Replacements in a minibinder against a MobB domain protein

The target was the molybdopterin-guanine dinucleotide biosynthesis protein B (MobB) domain-containing protein from a Bacteroidota bacterium.

Target sequence: MKKAPKTIIISGTTRNVGKTTFACQLIEKYKSEGVTAIKISPHFHNLNSDADIIFSNNDFIIIKEHNFDGNKDSSRMLNAGAKEVFFIMTKDENLDEIVNYLFNIIDINTRIIIESAAIRRYIEPVFFYLLYNDEYSNIKHQNIDLDKFVDLRINSKDIL

Starting binder sequence: MRPFLDLSDPTPDEFDELTETLAKFSEEKLELIEWIIERRGKGNKKAKKVFYKALEDAKERRKQ

In silico complex, binder last:
């Protein structure tokens, strides 16, 4: 497990619990340090022809986000003041390989904000958040092993 | 530990668990938690008071 002493991991019990909004608040808080923001998605989206794909294979795609326009979570992170934003489309089983690749190109000791639950299996952060709402109050079943590592559980209504 | 809002009226055991947890946290973790609490605005004054009392007790434990 890699120690990332300035990394904050944000997880959520469901897709729309406010993870990106909270990540953007943290990006704004730390932007003067230079923040790398990472969004990890299990959903594979169609890419624009001008997408900056920094790595791709049959299993996952890593994109550097440059587009400030639109509603995309990665664009919101840029607008919040992140110095760079990576958007990653992958299944959780590929995260060990992805972590190894990313920390060859990103300094693991810099301020990093990651929107993912499953990456906690491979990274020891300074803080691991779980956002929840009244409808979905528990960590997802596939991540139950990570529940013991949660530093703080936050109802989305308390941050919005 | 119960979610943050649920600690408005903790049992003695819940309060002690909160205090022990805070006593183990690094200064950066405490600053992040405090940052969250201050952002809640008017939402839960009782839970905020409980948190700061537990934080005060946690700091006293560090002094021995």
């Amino acid at each position: 497990m890699k120690k990332a002493p300035k990394t904050i991991i944000i997880s959520g019990t469901t897709r729309n619990v406010g993870k990106t909004t909270f990540a953007c608040q943290l990006i704004e808080k730390y932007k003067s340090e230079g923040v790398t923001a990472i969004k990890i998605s299990p959903h594979f989206h169609n890419l624009n022809s001008d997408a900056d794909i920094i790595f791709s294979n049959n299993d996952f795609i890593i994109i550097k986000e440059h587009n400030f326009d639109g509603n995309k979570d990665s664009s919101r992170m840029l607008n919040a003041g992140a110095k760079e934003v990576f958007f990653i489309m992958t299944k959780d089983e590929n995260l060990d390989e992805i972590v190894n690749y990313l920390f060859n190109i990103i300094d693991i000791n810099t301020r990093i904000i990651i929107e993912s639950a499953a990456i906690r299996r491979y990274i020891e952060p300074v803080f691991f958040y779980l956002l929840y709402n009244d409808e979905y109050s528990n960590i997802k079943h596939q991540n139950i092993d990570l529940d013991k590592f949660v530093d703080l559980r936050i109802n989305s209504k308390d941050i919005l | 530990m119960r979610p943050f809002l649920d600690l408005s009226d903790p049992t003695p055991d819940e309060f002690d668990e909160l205090t022990e947890t805070l006593a183990k946290f690094s200064e950066e973790k405490l600053e992040l938690i405090e940052w969250i609490i201050e952002r809640r605005g008017k939402g839960n004054k009782k839970a905020k008071k409980v948190f700061y009392k537990a934080l005060e007790d946690a700091k006293e434990r560090r002094k021995q």

All structures and binding outcomes described here were computed, and none was measured.

1. The candidate with P3→I, I33→T and W35→Q was predicted to bind more loosely than the starting binder, which remained the running best. In the binder's second helix, W35 had lain against target F22, Q25, L26 and K29. Glutamine reached only K29, while T33 scarcely met target F127, on which isoleucine had rested. The pose shifted, and I3, in the opening loop, traded target Y132 for L152 and a backbone hydrogen bond with R153. Lost hydrophobic packing may have outweighed that bond.

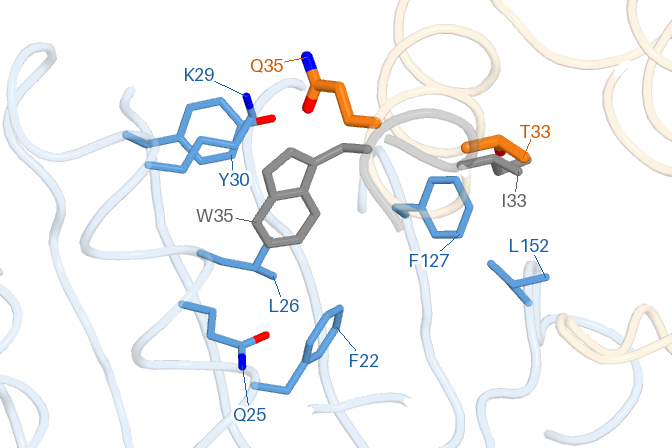
Binder W35→Q and I33→T near target F22, Q25, L26, K29 and F127, with old side chains gray, new ones orange and target residues blue. These views use one predicted model apiece and draw its polar contacts as dashes; only those that persist from model to model count as bonds in the text.

2. Predicted affinity for the L5→W, F25→M and L32→M candidate went down. W5 gave the opening loop new contacts with target L152, I154 and D158, and M32 kept leucine's partners, target I8, Y30 and F127. M25 lost only a faint touch on target D151. These contacts did not explain the decline.

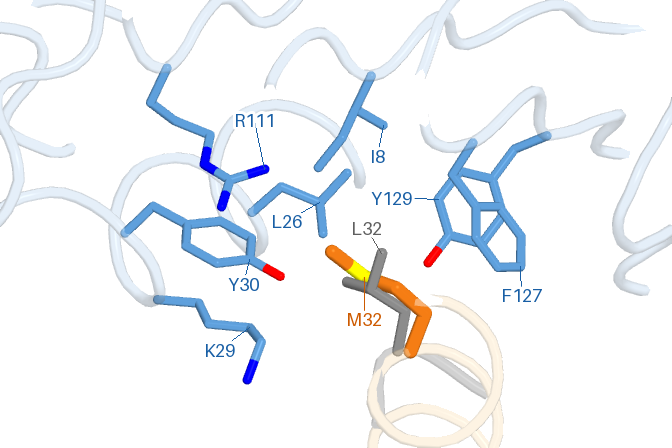
Binder L32→M among target I8, Y30 and F127.

3. In this binder, F4→Q, F25→N and R40→A reduced predicted binding. F4 had rested on target L152, F25 had grazed D151 and R40 had lain against D158. The candidate could not be placed on the target with confidence, so its contacts and the cause of the loss stayed uncertain.

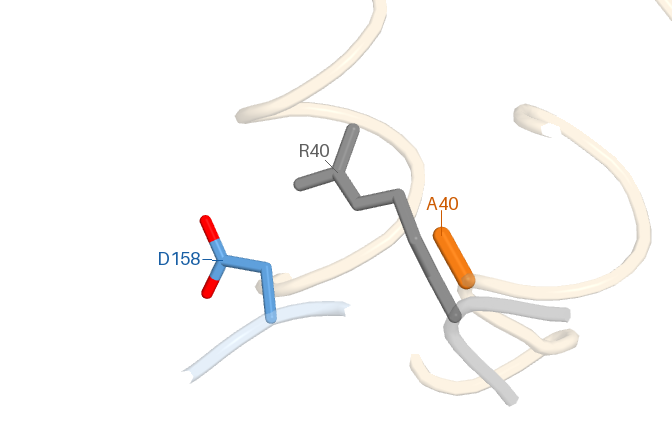
Binder R40→A beside target D158.

4. The set F25→L, L32→A and R40→K underperformed the running best in the prediction. K40 formed a salt bridge with target D158, but L25 made no lasting contact and binder R39 left target Q25. Alanine at 32 retained target F127 while losing I8 and Y30, suggesting that it was too small for this hydrophobic patch.

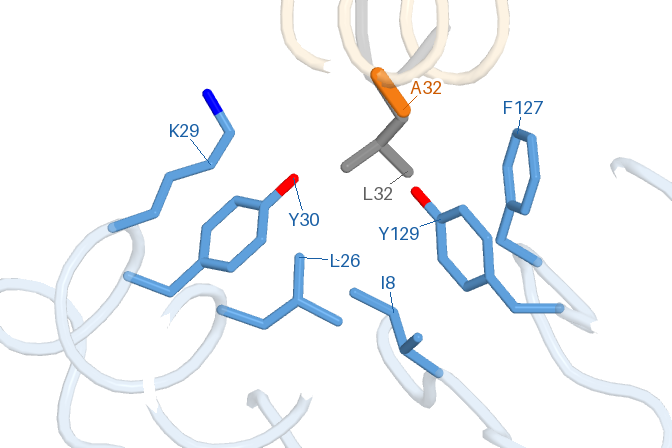
Binder L32→A near target I8, Y30 and F127.

5. The binder bearing P3→Q, K29→I and R40→N was expected to hold the target less well than the running best. Isoleucine at 29 still met target V126 and F127 but could not keep lysine's salt bridge with D151. Q3 left target Y132, and N40 added I159 to its contact with D158. Binder L32 also slipped off target I8 and F127, so both charge pairing and packing may have suffered.

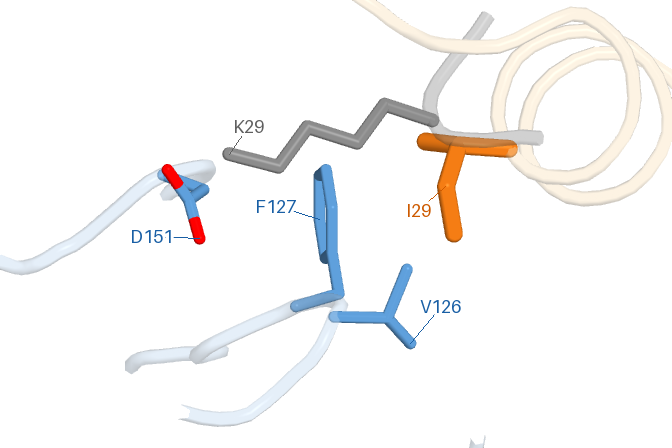
Binder K29→I beside target V126, F127 and D151.

6. Against the running best, the P3→I, F25→Y and I36→S candidate won on predicted affinity by a large margin and took its place. I3 lay on target L152 and made a backbone hydrogen bond with R153. Y25 hydrogen-bonded to the backbone of target D151. S36 gave up isoleucine's packing on target F22, Y129, L152 and I154 for a hydrogen bond to Y129.

Nearby, binder R2 gained a salt bridge with target D147, despite lying close to the positive R153. Binder L5 now met target L152 and I154 and also bonded to the R153 backbone. The smaller serine may have let the loop settle along this target strand, although no replacement was tested alone.

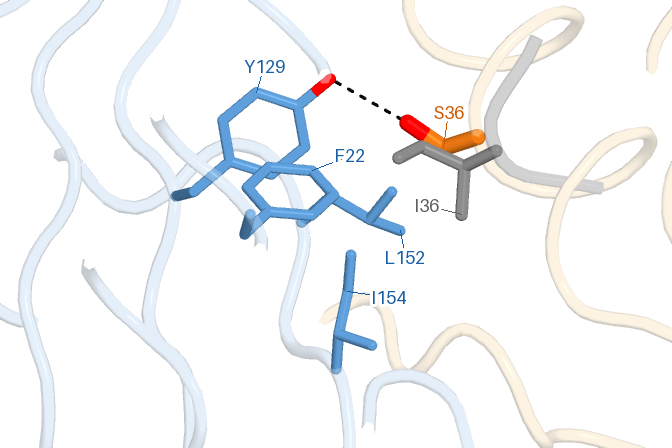
Binder I36→S among target F22, Y129, L152 and I154.

7. The F4→T, L5→I and R40→H candidate was predicted to bind far more loosely than the new running best. T4 only brushed target Y132 and R153, where phenylalanine had packed. I5 kept target I154 but lost L152 and the backbone bond with R153, while H40 preserved arginine's hydrogen bonds to target Q25 and the D158 backbone. A loosened opening loop seemed the likeliest cause.

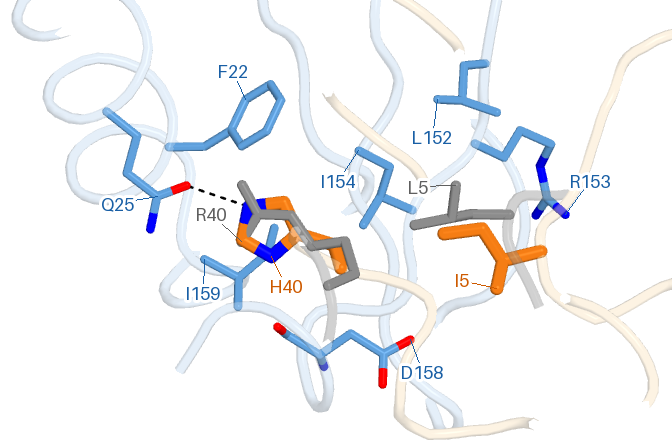
Binder R40→H and L5→I near target F22, Q25, L152, R153, I154 and D158.

8. Predicted affinity for the F4→T, Y25→W and R40→F candidate stayed about the same, and the running best was kept. T4 retained target R153 but not Y132. The new aromatic rings exchanged hydrogen bonds for packing, W25 on target F127 and D151, and F40 on F22, Q25, D158 and I159. Threonine at 4 could evidently be accommodated, which pointed toward L5→I in the previous loss.

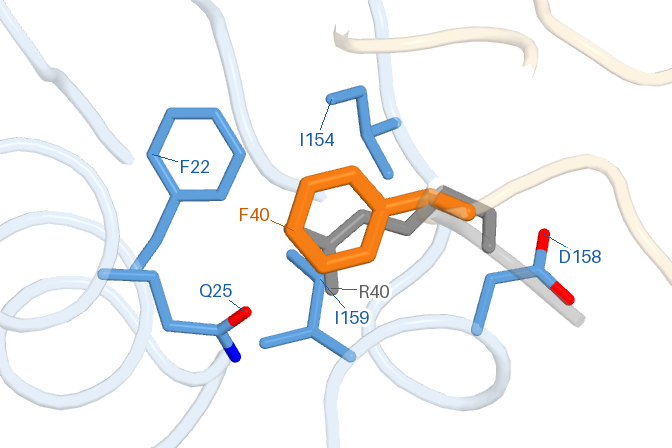
Binder R40→F near target F22, Q25, D158 and I159.

9. In this binder, L32→I, R39→K and R40→H boosted predicted binding, and the candidate became the running best. I32 kept target I8 and F127 and exchanged Y30 for V126 and Y129. K39 rested on target Q25, where R39 had no longer held a stable contact. H40 kept target F22 and the hydrogen bond to Q25, trading D158 for I159. Better-fitting packing along the helix may have paid for the loss of binder Y25's hydrogen bond.

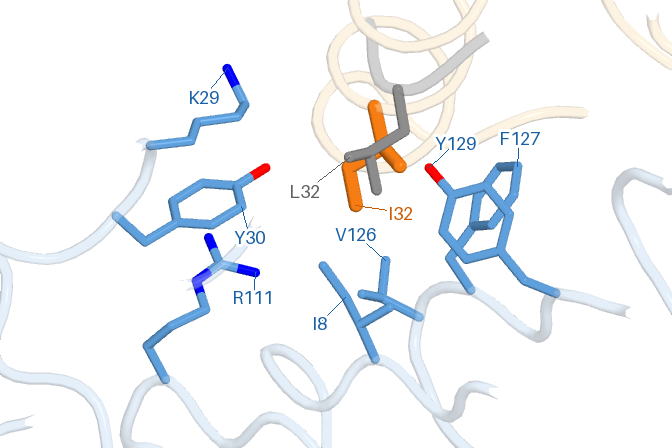
Binder L32→I among target I8, Y30, V126, F127 and Y129.

10. The set F4→Y, W35→Y and F51→N fell far short of the running best in the prediction, and its placement on the target was unreliable. F4 had packed on target Y132 and R153, while F51, in the third helix, had only grazed L152. Losing tryptophan's broad cover of target F22, Q25, L26 and K29 was a plausible cause, as in candidate 1, but no dependable contacts could confirm it.

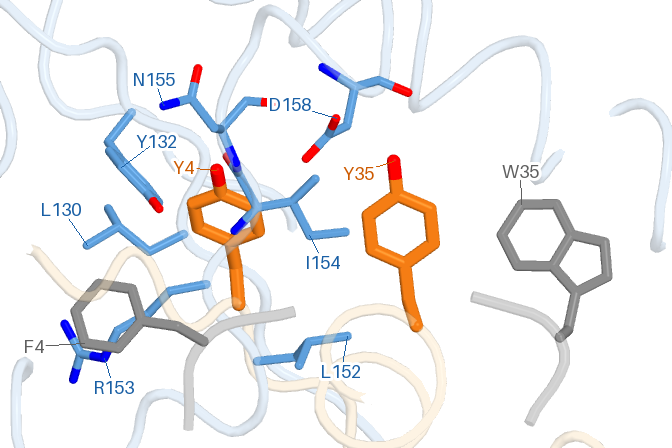
Binder W35→Y and F4→Y, with the variant laid onto the earlier design's pose and target Y132, L152 and R153 among the residues drawn.

11. The binder bearing F4→P, L5→I and L18→I was expected to hold the target much less well than the running best. P4 lost target Y132 and R153. I5 touched R153 but left L152 and I154, and the backbone bonds from both binder positions 3 and 5 disappeared. Position 18, in the first helix, stayed out of contact. Proline and a β-branched isoleucine both restrict the backbone and may have disturbed its pairing with the target strand.

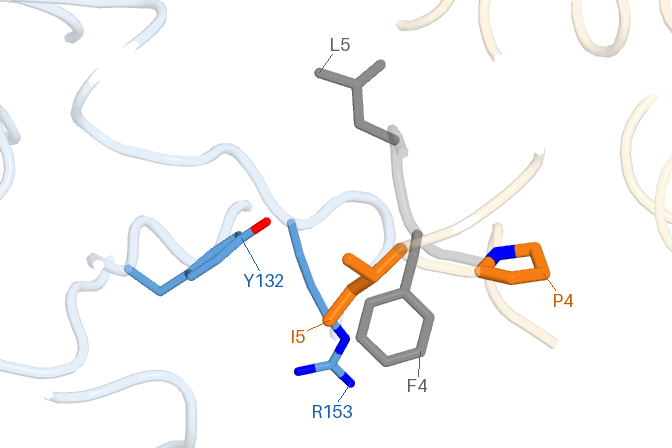
Binder L5→I and F4→P near target Y132 and R153, with the old binder laid onto the new pose.

12. Against the running best, the R2→Q, I3→V and K29→E candidate lost heavily on predicted affinity. Q2 gave up the salt bridge to target D147, and E29 gave up the one to D151, putting a negative charge near that aspartate. V3 still met target L152, but the loop's backbone bonds to R153 were gone. Charge mismatch and lost backbone pairing probably both contributed.

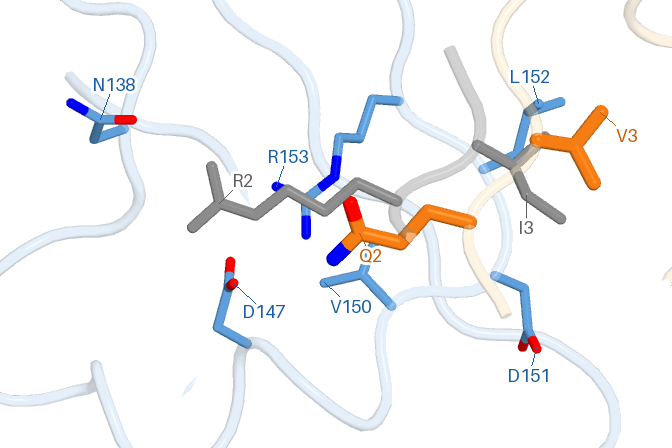
Binder R2→Q and I3→V near target D147, L152 and R153.

13. The F4→S, Y25→M and K29→L candidate was predicted to bind far more loosely than the running best. S4 hardly reached the target, and M25 lost tyrosine's faint contacts. L29 lay on target V126 and F127 without the D151 salt bridge, while binder I32 withdrew from target I8 and Y129. As in candidate 5, a hydrophobic residue seemed a poor substitute for this lysine.

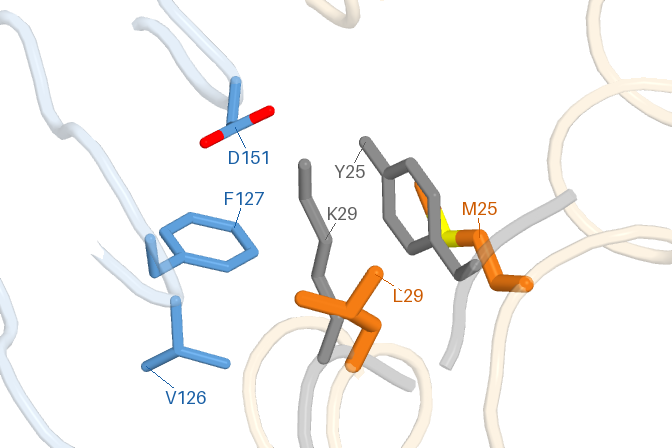
Binder K29→L and Y25→M near target V126, F127 and D151.

14. Predicted affinity for the I3→N, E31→L and I33→V candidate was about unchanged, so the running best stood. N3 left target L152 but hydrogen-bonded to the R153 backbone. L31 lost glutamate's salt bridge to target K29 and hydrogen bond to Y30, and V33 kept F127 but not L152. Binder R2 also lost its bridge to target D147. These links appeared dispensable here, perhaps offset by new packing such as binder F4 on target L152.

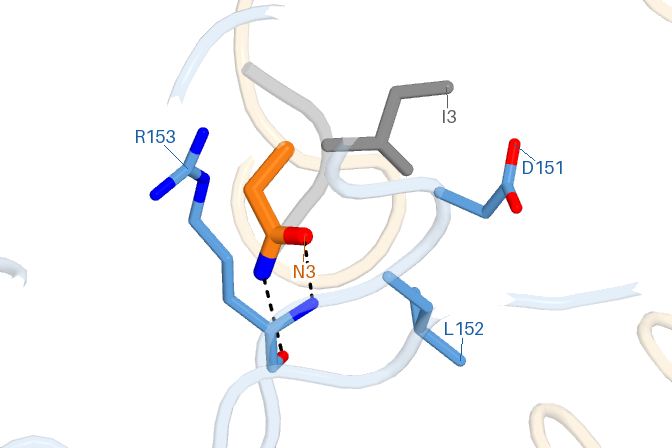
Binder I3→N beside target D151, L152 and R153.

15. In this binder, I3→V, D6→E and S36→Q sharply reduced predicted binding. V3 kept isoleucine's contacts. E6 reached target Y132 and formed a salt bridge with K157, but approached the like-charged D158. Q36 kept the hydrogen bond to target Y129 and added packing on F22, Y129, L152 and I154, much as the original isoleucine had. Meanwhile, binder L5 and I33 lost target L152, and W35 lost F22, suggesting that bulk at 36 crowded out its neighbors.

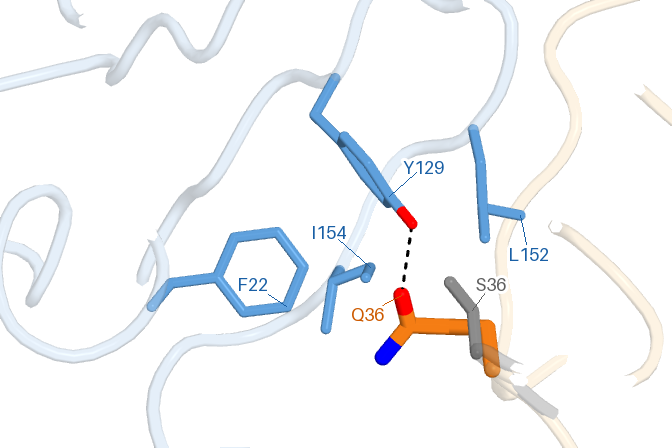
Binder S36→Q among target F22, Y129, L152 and I154.

16. The set L5→N, S26→L and E31→A ranked far below the running best in the prediction. None of the new residues held a lasting target contact. The pose shifted, and binder R2 left target D147 and R153. S26 had only grazed target V126, and E31's links had been lost without evident cost in candidate 14. The likelier cause was therefore the loss of L5's packing on target L152 and I154 and its backbone bond with R153.

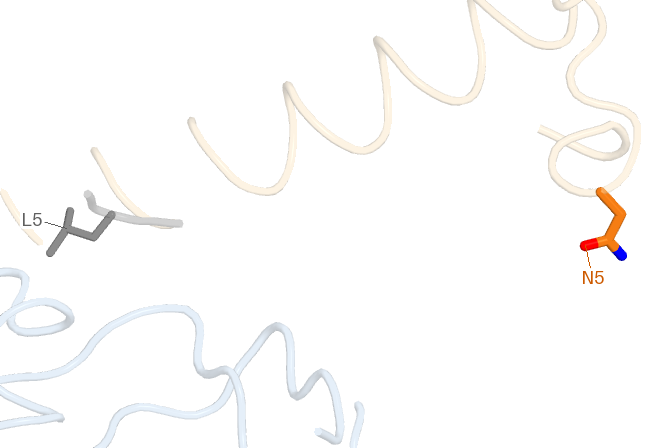
Binder L5→N, with the old binder laid onto the new pose and no target residue close enough to be drawn.

17. The binder bearing F4→Q, L5→Y and E28→D was expected to hold the target much less well than the running best. The shorter D28 kept the salt bridge to target R111 but lost V126, and Q4 kept R153 but lost Y132. Y5 lost all of leucine's contacts, and binder I3 no longer bonded to the target R153 backbone. Once more, a poor fit at position 5 may have unseated the loop.

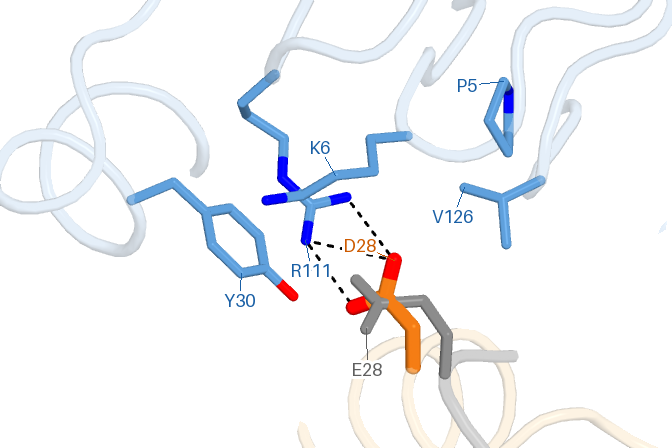
Binder E28→D near target R111 and V126.

The best design overall was candidate 9, predicted to bind far better than the starting binder. It carried P3→I, F25→Y and I36→S from candidate 6, together with L32→I, R39→K and R40→H.

Final binder sequence: MRIFLDLSDPTPDEFDELTETLAKYSEEKLEIIEWSIEKHGKGNKKAKKVFYKALEDAKERRKQ

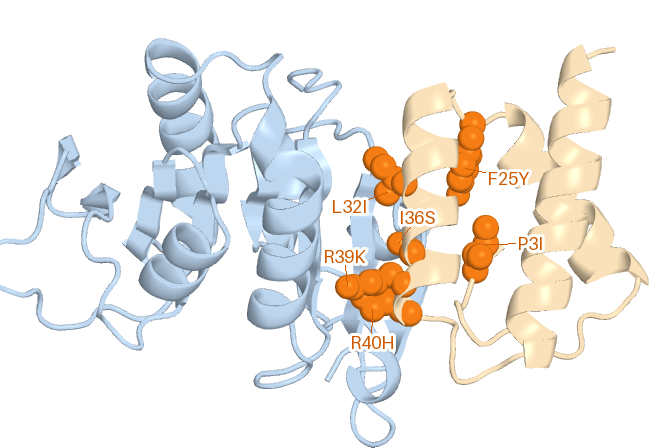
The whole final complex, with the target pale blue, the binder pale orange and the side chains that differ from the start as orange spheres.

Because replacements always came in groups, the preferences at single positions remained inferences. The predictions favored an opening loop lying along target L152, R153 and I154, with backbone hydrogen bonds from binder positions 3 and 5. Leucine suited position 5, and every candidate that replaced it fared worse, whether with a β-branched, polar or aromatic residue. Positions 3 and 4 were more forgiving, with asparagine and threonine, respectively, appearing in tied candidates.

In the second helix, the predictions favored lysine at 29 opposite target D151, isoleucine at 32 against I8, V126, F127 and Y129, and tryptophan at 35 across F22, Q25, L26 and K29. They also favored a small polar serine at 36 to bond with target Y129. The best design paired binder E28 with target R111 and set K39 and H40 beside target Q25, with the histidine ring also on F22 and I159. The changes to avoid, by these predictions, were disturbing L5, removing or reversing the charge at 29, shrinking 32 or 35, and restoring bulk at 36, even when the new side chain made more contacts of its own.